Client: What is the target?

Consultant: The bacterial nucleoid-associated protein DRG37_04455, or possibly one domain of it.

Client: Here is its sequence: MCAKAGLDRNVVLLFYQCMSFNMNELLTQLKNIQSRIKEIQARLGDKTVDAEAGGGMVRVTLTGRQELKEIKLDPICVDKRDIPMLEDLILAAVNQGIKKSRELASEELKDLAGGLPIPIDLF

And the starting antibody Fv: VH: EVQLQESGPSLVKPSQTLSLTCSVTGVSITSQLWNWIRKFPGNKFEYMGYITSRGKTYYNPSLKSRISFTRDTSKNQFYLKLNSVTTEDTATYYCAIRMGIIWGAGTTVTVSS VL: DVVMTQSPVSLPVSLGDQASISCRSSQSLVDEDGEIDLHWFLQKPGQSPKLLIYKNSYRASGVPDRFSGSGSGTDFTFKISRVEAEDLGVYFCFQGSISPYTFGGGTKLEIK

Where is the site?

Consultant: It spans the largely looped stretch from Asp74 to Asp82, the following helix with Pro84, Met85, Asp88 and Leu89, and Met57 on a strand. Numbering is sequential along each chain; binder residues carry VH or VL, and the others are the target's. Nothing here is measured: structures and binding effects all come from a model. The best design so far is the reference, initially this Fv.

Client: VH Leu33 rests against Arg81, Asp82 and Met85, VH Arg98 against Met57 and Met85, and VL Tyr101 against Arg81; VL Asp31 grazes Lys80. Weaker or stronger with VH L33M and R98K plus VL D31Q and Y101R?

Consultant: Predicted much weaker, with no reliable placement on the target. An arginine beside Arg81 may repel it, but no mutation is isolated.

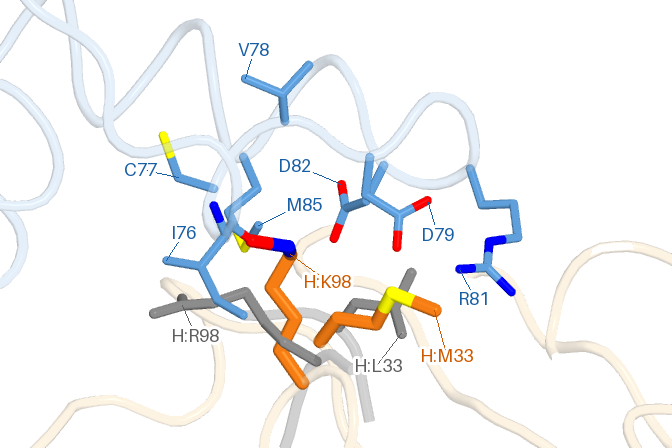
VH R98K and L33M near Arg81, Asp82 and Met85, with old side chains gray, new ones orange and target residues blue. These views use one predicted model apiece and draw its polar contacts as dashes; the text follows the consensus of the predictions, so the two can differ.

Client: VH Ser31 brushes Met85, VH Asn35 hydrogen-bonds to Arg81, VL Asp31 brushes Lys80, and VL Tyr58 lies against Pro75. How does VH S31D and N35M with VL D31N and Y58V stack up against the reference?

Consultant: Far behind in predicted binding. VH Met35 and VL Val58 lose their predecessors' contacts, which probably outweighs a new salt bridge from VH Arg98 to Asp79.

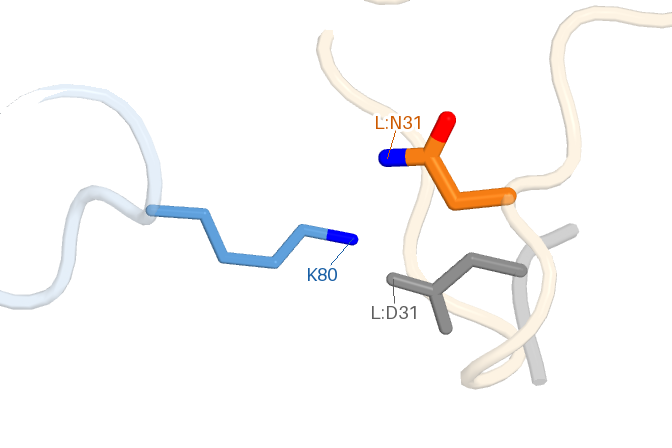
VL D31N beside Lys80.

Client: VH Arg98 meets Met57 and Met85; VL Tyr54 hydrogen-bonds to Asp74 and covers Pro75 and Ile76. Any binding penalty from VH R98Q with VL Y54N?

Consultant: Yes, a predicted penalty. VH Gln98 keeps both methionines, but VL Asn54 reaches only Ile76, so the missing ring and hydroxyl are the likelier cause.

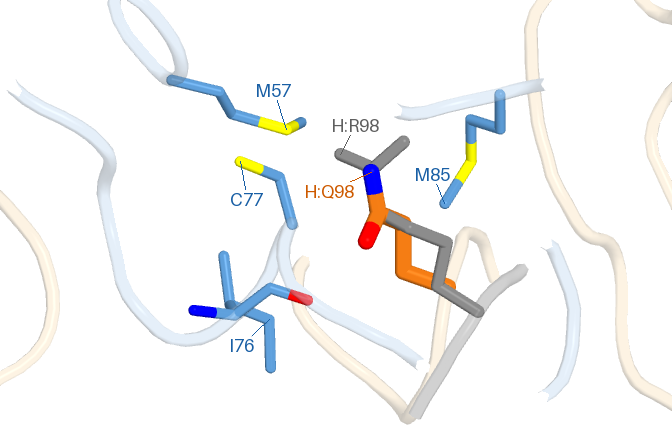
VH R98Q near Met57, Ile76 and Met85.

Client: VH Leu33 touches Arg81, Asp82 and Met85, and VH Tyr50 flanks Arg81. How does binding shift, if at all, with VH L33R and Y50F?

Consultant: Downward, the model says. VH Arg33 gains a salt bridge to Asp79 but leaves Met85, while VH Phe50 stays against Arg81. Positive charge so near Arg81 may offset the gain.

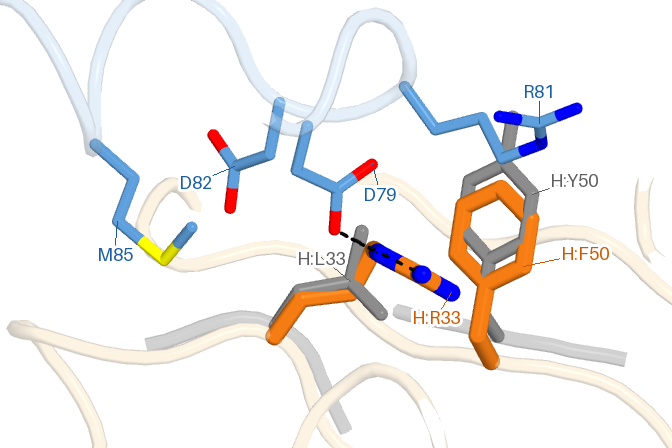
VH L33R and Y50F near Asp79, Arg81 and Asp82.

Client: With VH Tyr50 on Arg81 and VH Arg98 on the methionines, are VH Y50D and R98T likely to strengthen binding?

Consultant: No, they are expected to weaken it. VH Asp50 forms a salt bridge with Arg81, but VH Thr98 appears too short to reach Met57 and Met85.

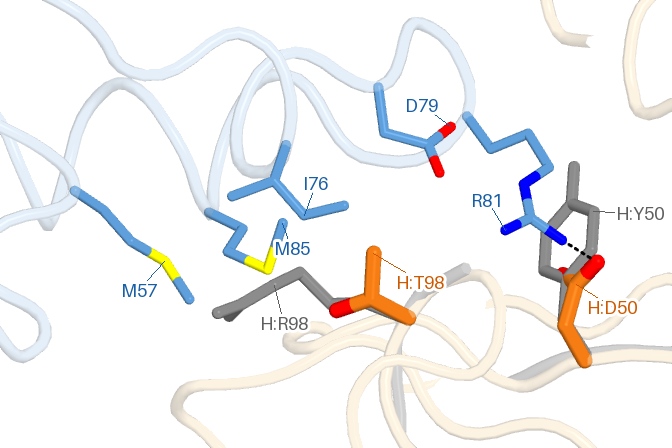
VH R98T and Y50D near Met57, Arg81 and Met85.

Client: VH Ser31 skims Met85, VH Tyr50 meets Arg81, VH Arg98 the methionines, and VL Tyr58 Pro75. Weaker or stronger with VH S31M, Y50R and R98F plus VL Y58I?

Consultant: Much weaker by prediction, with no dependable bound arrangement. Repulsion between VH Arg50 and Arg81 is one plausible contributor.

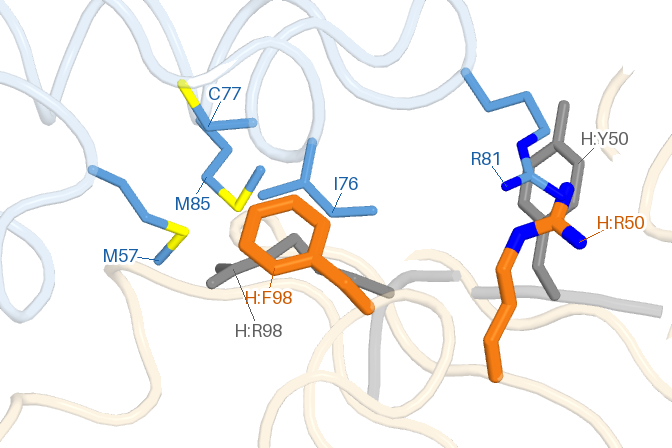
VH R98F and Y50R near Met57, Arg81 and Met85.

Client: VH Thr52 sits against Asp82; VL Ser97 has no lasting target contact. How does VH T52G with VL S97Y compare?

Consultant: Behind the reference, as modelled. VH Gly52 hardly reaches Asp82, and VL Tyr97 finds no partner. Glycine probably leaves a gap and may loosen its loop.

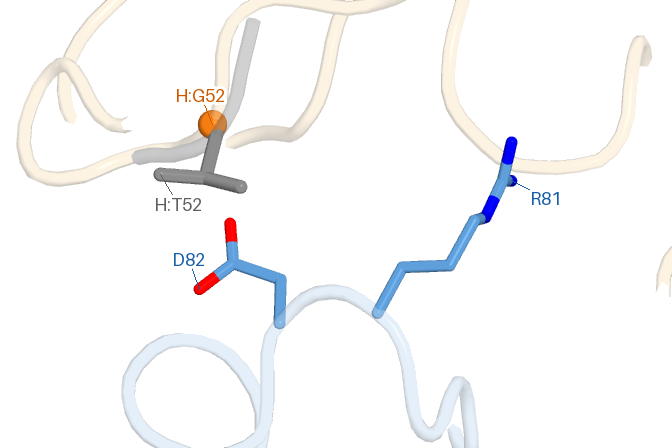
VH T52G beside Arg81 and Asp82.

Client: VH Gln32 only grazes Asp82 and Met85, and VL Gly96 makes no consistent contact. Any penalty from VH Q32Y with VL G96L?

Consultant: None; it's a predicted bonus, and this variant becomes the reference. VH Tyr32 settles onto Met57, Met85 and Leu89, though VH Leu33 leaves Met85. VL Leu96 lies against Arg81 and hydrogen-bonds to it through the backbone. Covering the hydrophobic patch and enclosing Arg81 could both help.

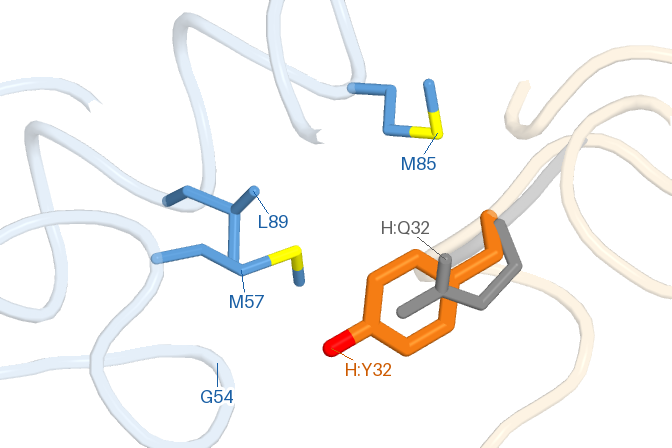
VH Q32Y near Met57, Met85 and Leu89.

Client: VH Tyr50 and VL Leu96 hold Arg81, VH Arg54 touches Pro84 and pairs with Asp88, and VH Arg98 meets the methionines. How does binding shift with VH Y50K, R54S and R98G plus VL L96P?

Consultant: Sharply downward in the prediction, with no trustworthy pose. Likely liabilities include lysine beside Arg81 and the removal of side chains reaching Asp88 and the methionines.

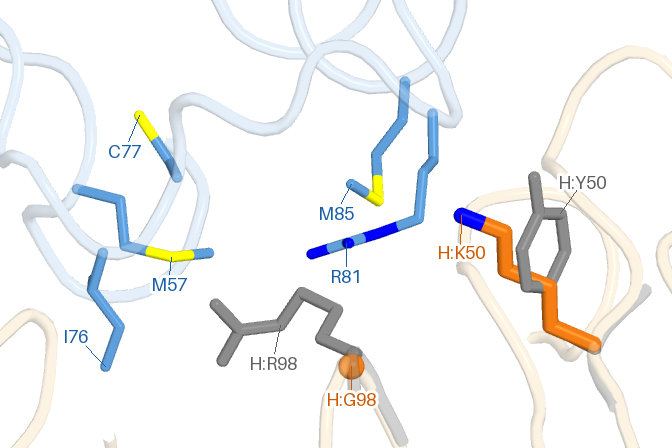
VH R98G and Y50K, overlaid on the reference's pose, near Met57, Arg81 and Met85.

Client: VH Leu33 touches Arg81 and Asp82, VH Ser53 hydrogen-bonds to Asp82, VL Asp37 forms a salt bridge with Arg81, and VL Leu96 borders it. Are VH L33K and S53D with VL D37A and L96R likely to strengthen binding?

Consultant: No, predicted binding falls steeply, and the complex is left uncertain. Like charges probably clash: Arg81 trades an acidic partner for basic neighbors, and Asp82 faces another aspartate.

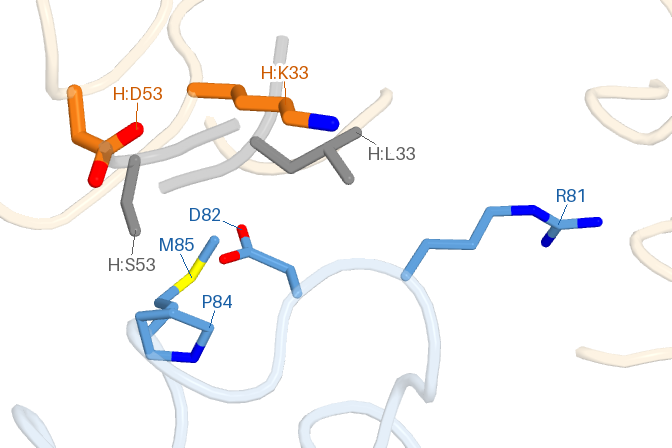
VH L33K and S53D near Arg81 and Asp82.

Client: VH Tyr32 covers Met57, Met85 and Leu89, and VH Ser53 bonds to Asp82; VH Trp34 and VL Ser97 make no stable target contact. Weaker or stronger with VH Y32F, W34V and S53T plus VL S97T?

Consultant: Predicted weaker. VH Phe32 loses Leu89, while VH Thr53 keeps the hydrogen bonds and adds packing against Asp82 and Met85. Those contacts hardly explain the drop; removing VH Trp34, normally a core residue, might unsettle the loop.

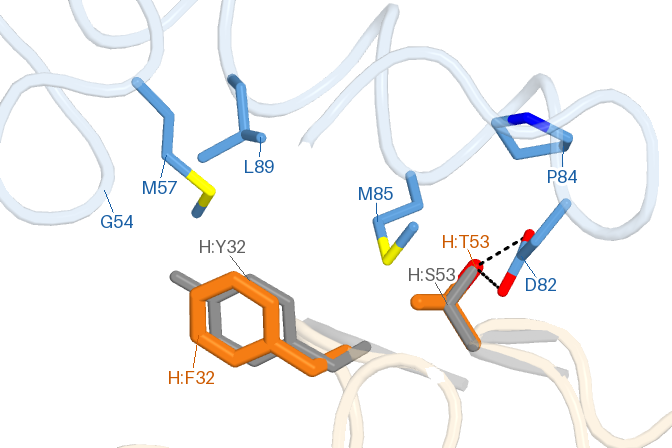
VH Y32F and S53T near Met57, Asp82, Met85 and Leu89.

Client: VL Tyr54, Lys55 and Tyr58 surround Pro75, the first hydrogen-bonding to Asp74 and the second to the Pro75 and Val78 backbone. VL Tyr101 borders Arg81. How does VL Y54L, K55V, Y58V and Y101D stack up?

Consultant: Behind the reference in computed binding. Those hydrogen bonds vanish and Pro75 is nearly uncovered, presumably a real cost. VL Asp101 pairs with Arg81, but VL Asp37 loses its own salt bridge there.

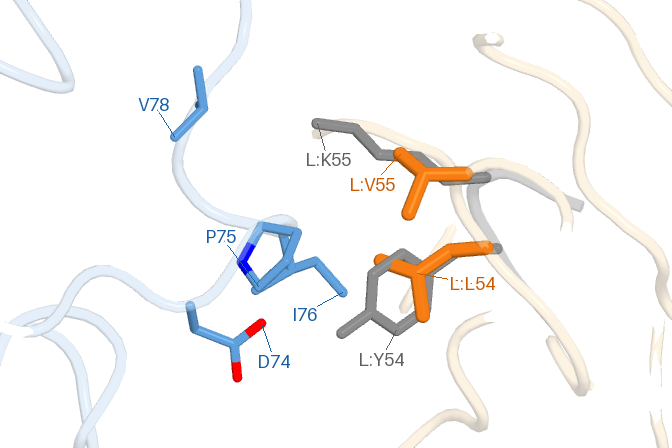
VL Y54L and K55V near Asp74, Pro75, Ile76 and Val78.

Client: VH Tyr32 covers the hydrophobic patch, and VL Tyr54 spans Asp74, Pro75 and Ile76. Any penalty from VH Y32H with VL Y54T?

Consultant: Yes, the model expects one. VH His32 only skims Asp82 and Met85, and VL Thr54 retains just Ile76. Both smaller, polar replacements seem to cover too little.

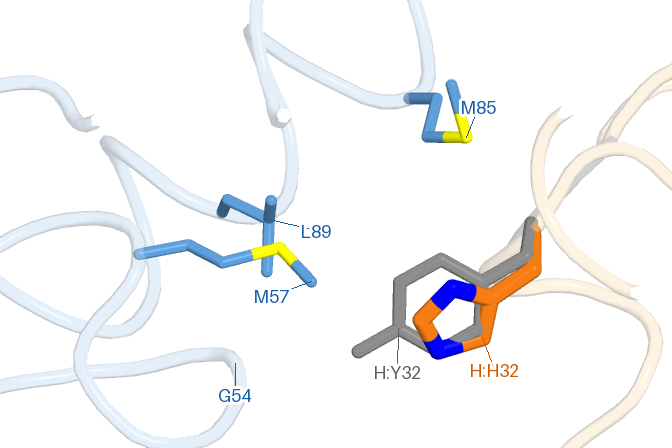
VH Y32H near Met57, Met85 and Leu89.

Client: VH Tyr32 lies on that patch, VH Tyr50 on Arg81, VH Thr52 on Asp82, and VL Tyr54 on Asp74 through Ile76. How does binding shift with VH Y32I, Y50R and T52S plus VL Y54R?

Consultant: Far downward, by prediction, without a convincing pose. Stripping the aromatic rings and again facing Arg81 with a positive charge may both contribute.

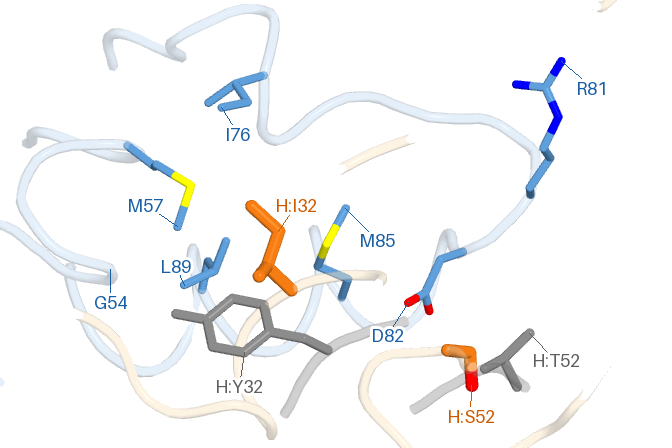
VH Y32I and T52S near Met57, Asp82 and Met85.

Client: VH Ser53 bonds to Asp82, VH Arg98 meets the methionines, VH Ile101 touches Ile76, and VL Ser97 has no regular partner. Are VH S53T, R98L and I101A with VL S97T likely to strengthen binding?

Consultant: Yes, the prediction improves, making this the reference. VH Leu98 keeps Met57 and Met85, plausibly suiting them better than a charged residue. VH Ala101 still touches Ile76, and VH Thr53 adds packing against Asp82 and Met85, although VH Tyr32 loses Leu89. Both threonines also appeared in a losing variant, so their value is unresolved.

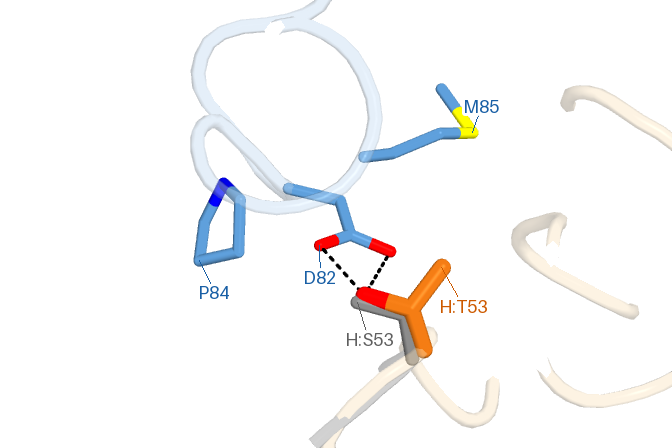
VH S53T near Asp82, Pro84 and Met85.

Client: Which design is best overall?

Consultant: That last one, carrying VH Q32Y, S53T, R98L and I101A with VL G96L and S97T. It is predicted to bind better than the start, with a moderately confident interface.

Its sequence: VH: EVQLQESGPSLVKPSQTLSLTCSVTGVSITSYLWNWIRKFPGNKFEYMGYITTRGKTYYNPSLKSRISFTRDTSKNQFYLKLNSVTTEDTATYYCAILMGAIWGAGTTVTVSS VL: DVVMTQSPVSLPVSLGDQASISCRSSQSLVDEDGEIDLHWFLQKPGQSPKLLIYKNSYRASGVPDRFSGSGSGTDFTFKISRVEAEDLGVYFCFQLTISPYTFGGGTKLEIK

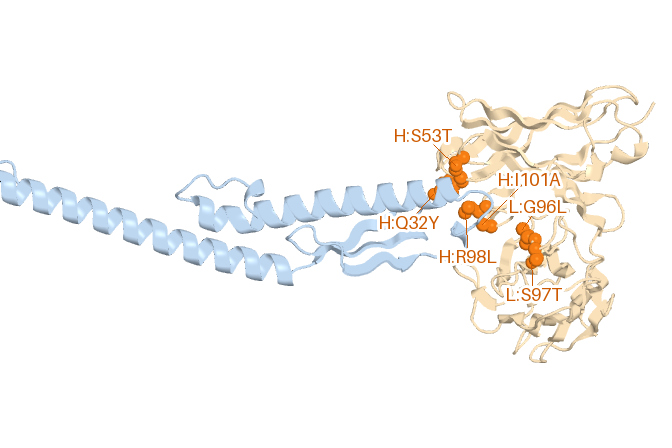
The whole final complex, target pale blue and binder pale orange, with side chains that differ from the start as orange spheres.

Client: So what does this target want?

Consultant: The predictions favor hydrophobic cover over Met57 and Met85, from VH Tyr32 and Leu98. Arg81 suits aromatic neighbors, VH Tyr50 and VL Tyr101, plus acidic VL Asp37 and the backbone of VL Leu96. Asp82 suits small hydroxyl side chains at VH 52 and 53, while VH Arg54 pairs with Asp88 and VL Asp31 with Lys80. Around Pro75, they favor keeping VL Tyr54, Lys55 and Tyr58.

With mutations always grouped, individual credit is inferred. Still, the predictions argue against positive charge beside Arg81, acid beside Asp82, shrinking the tyrosines over Pro75, and giving up hydrophobic contact for a new salt bridge.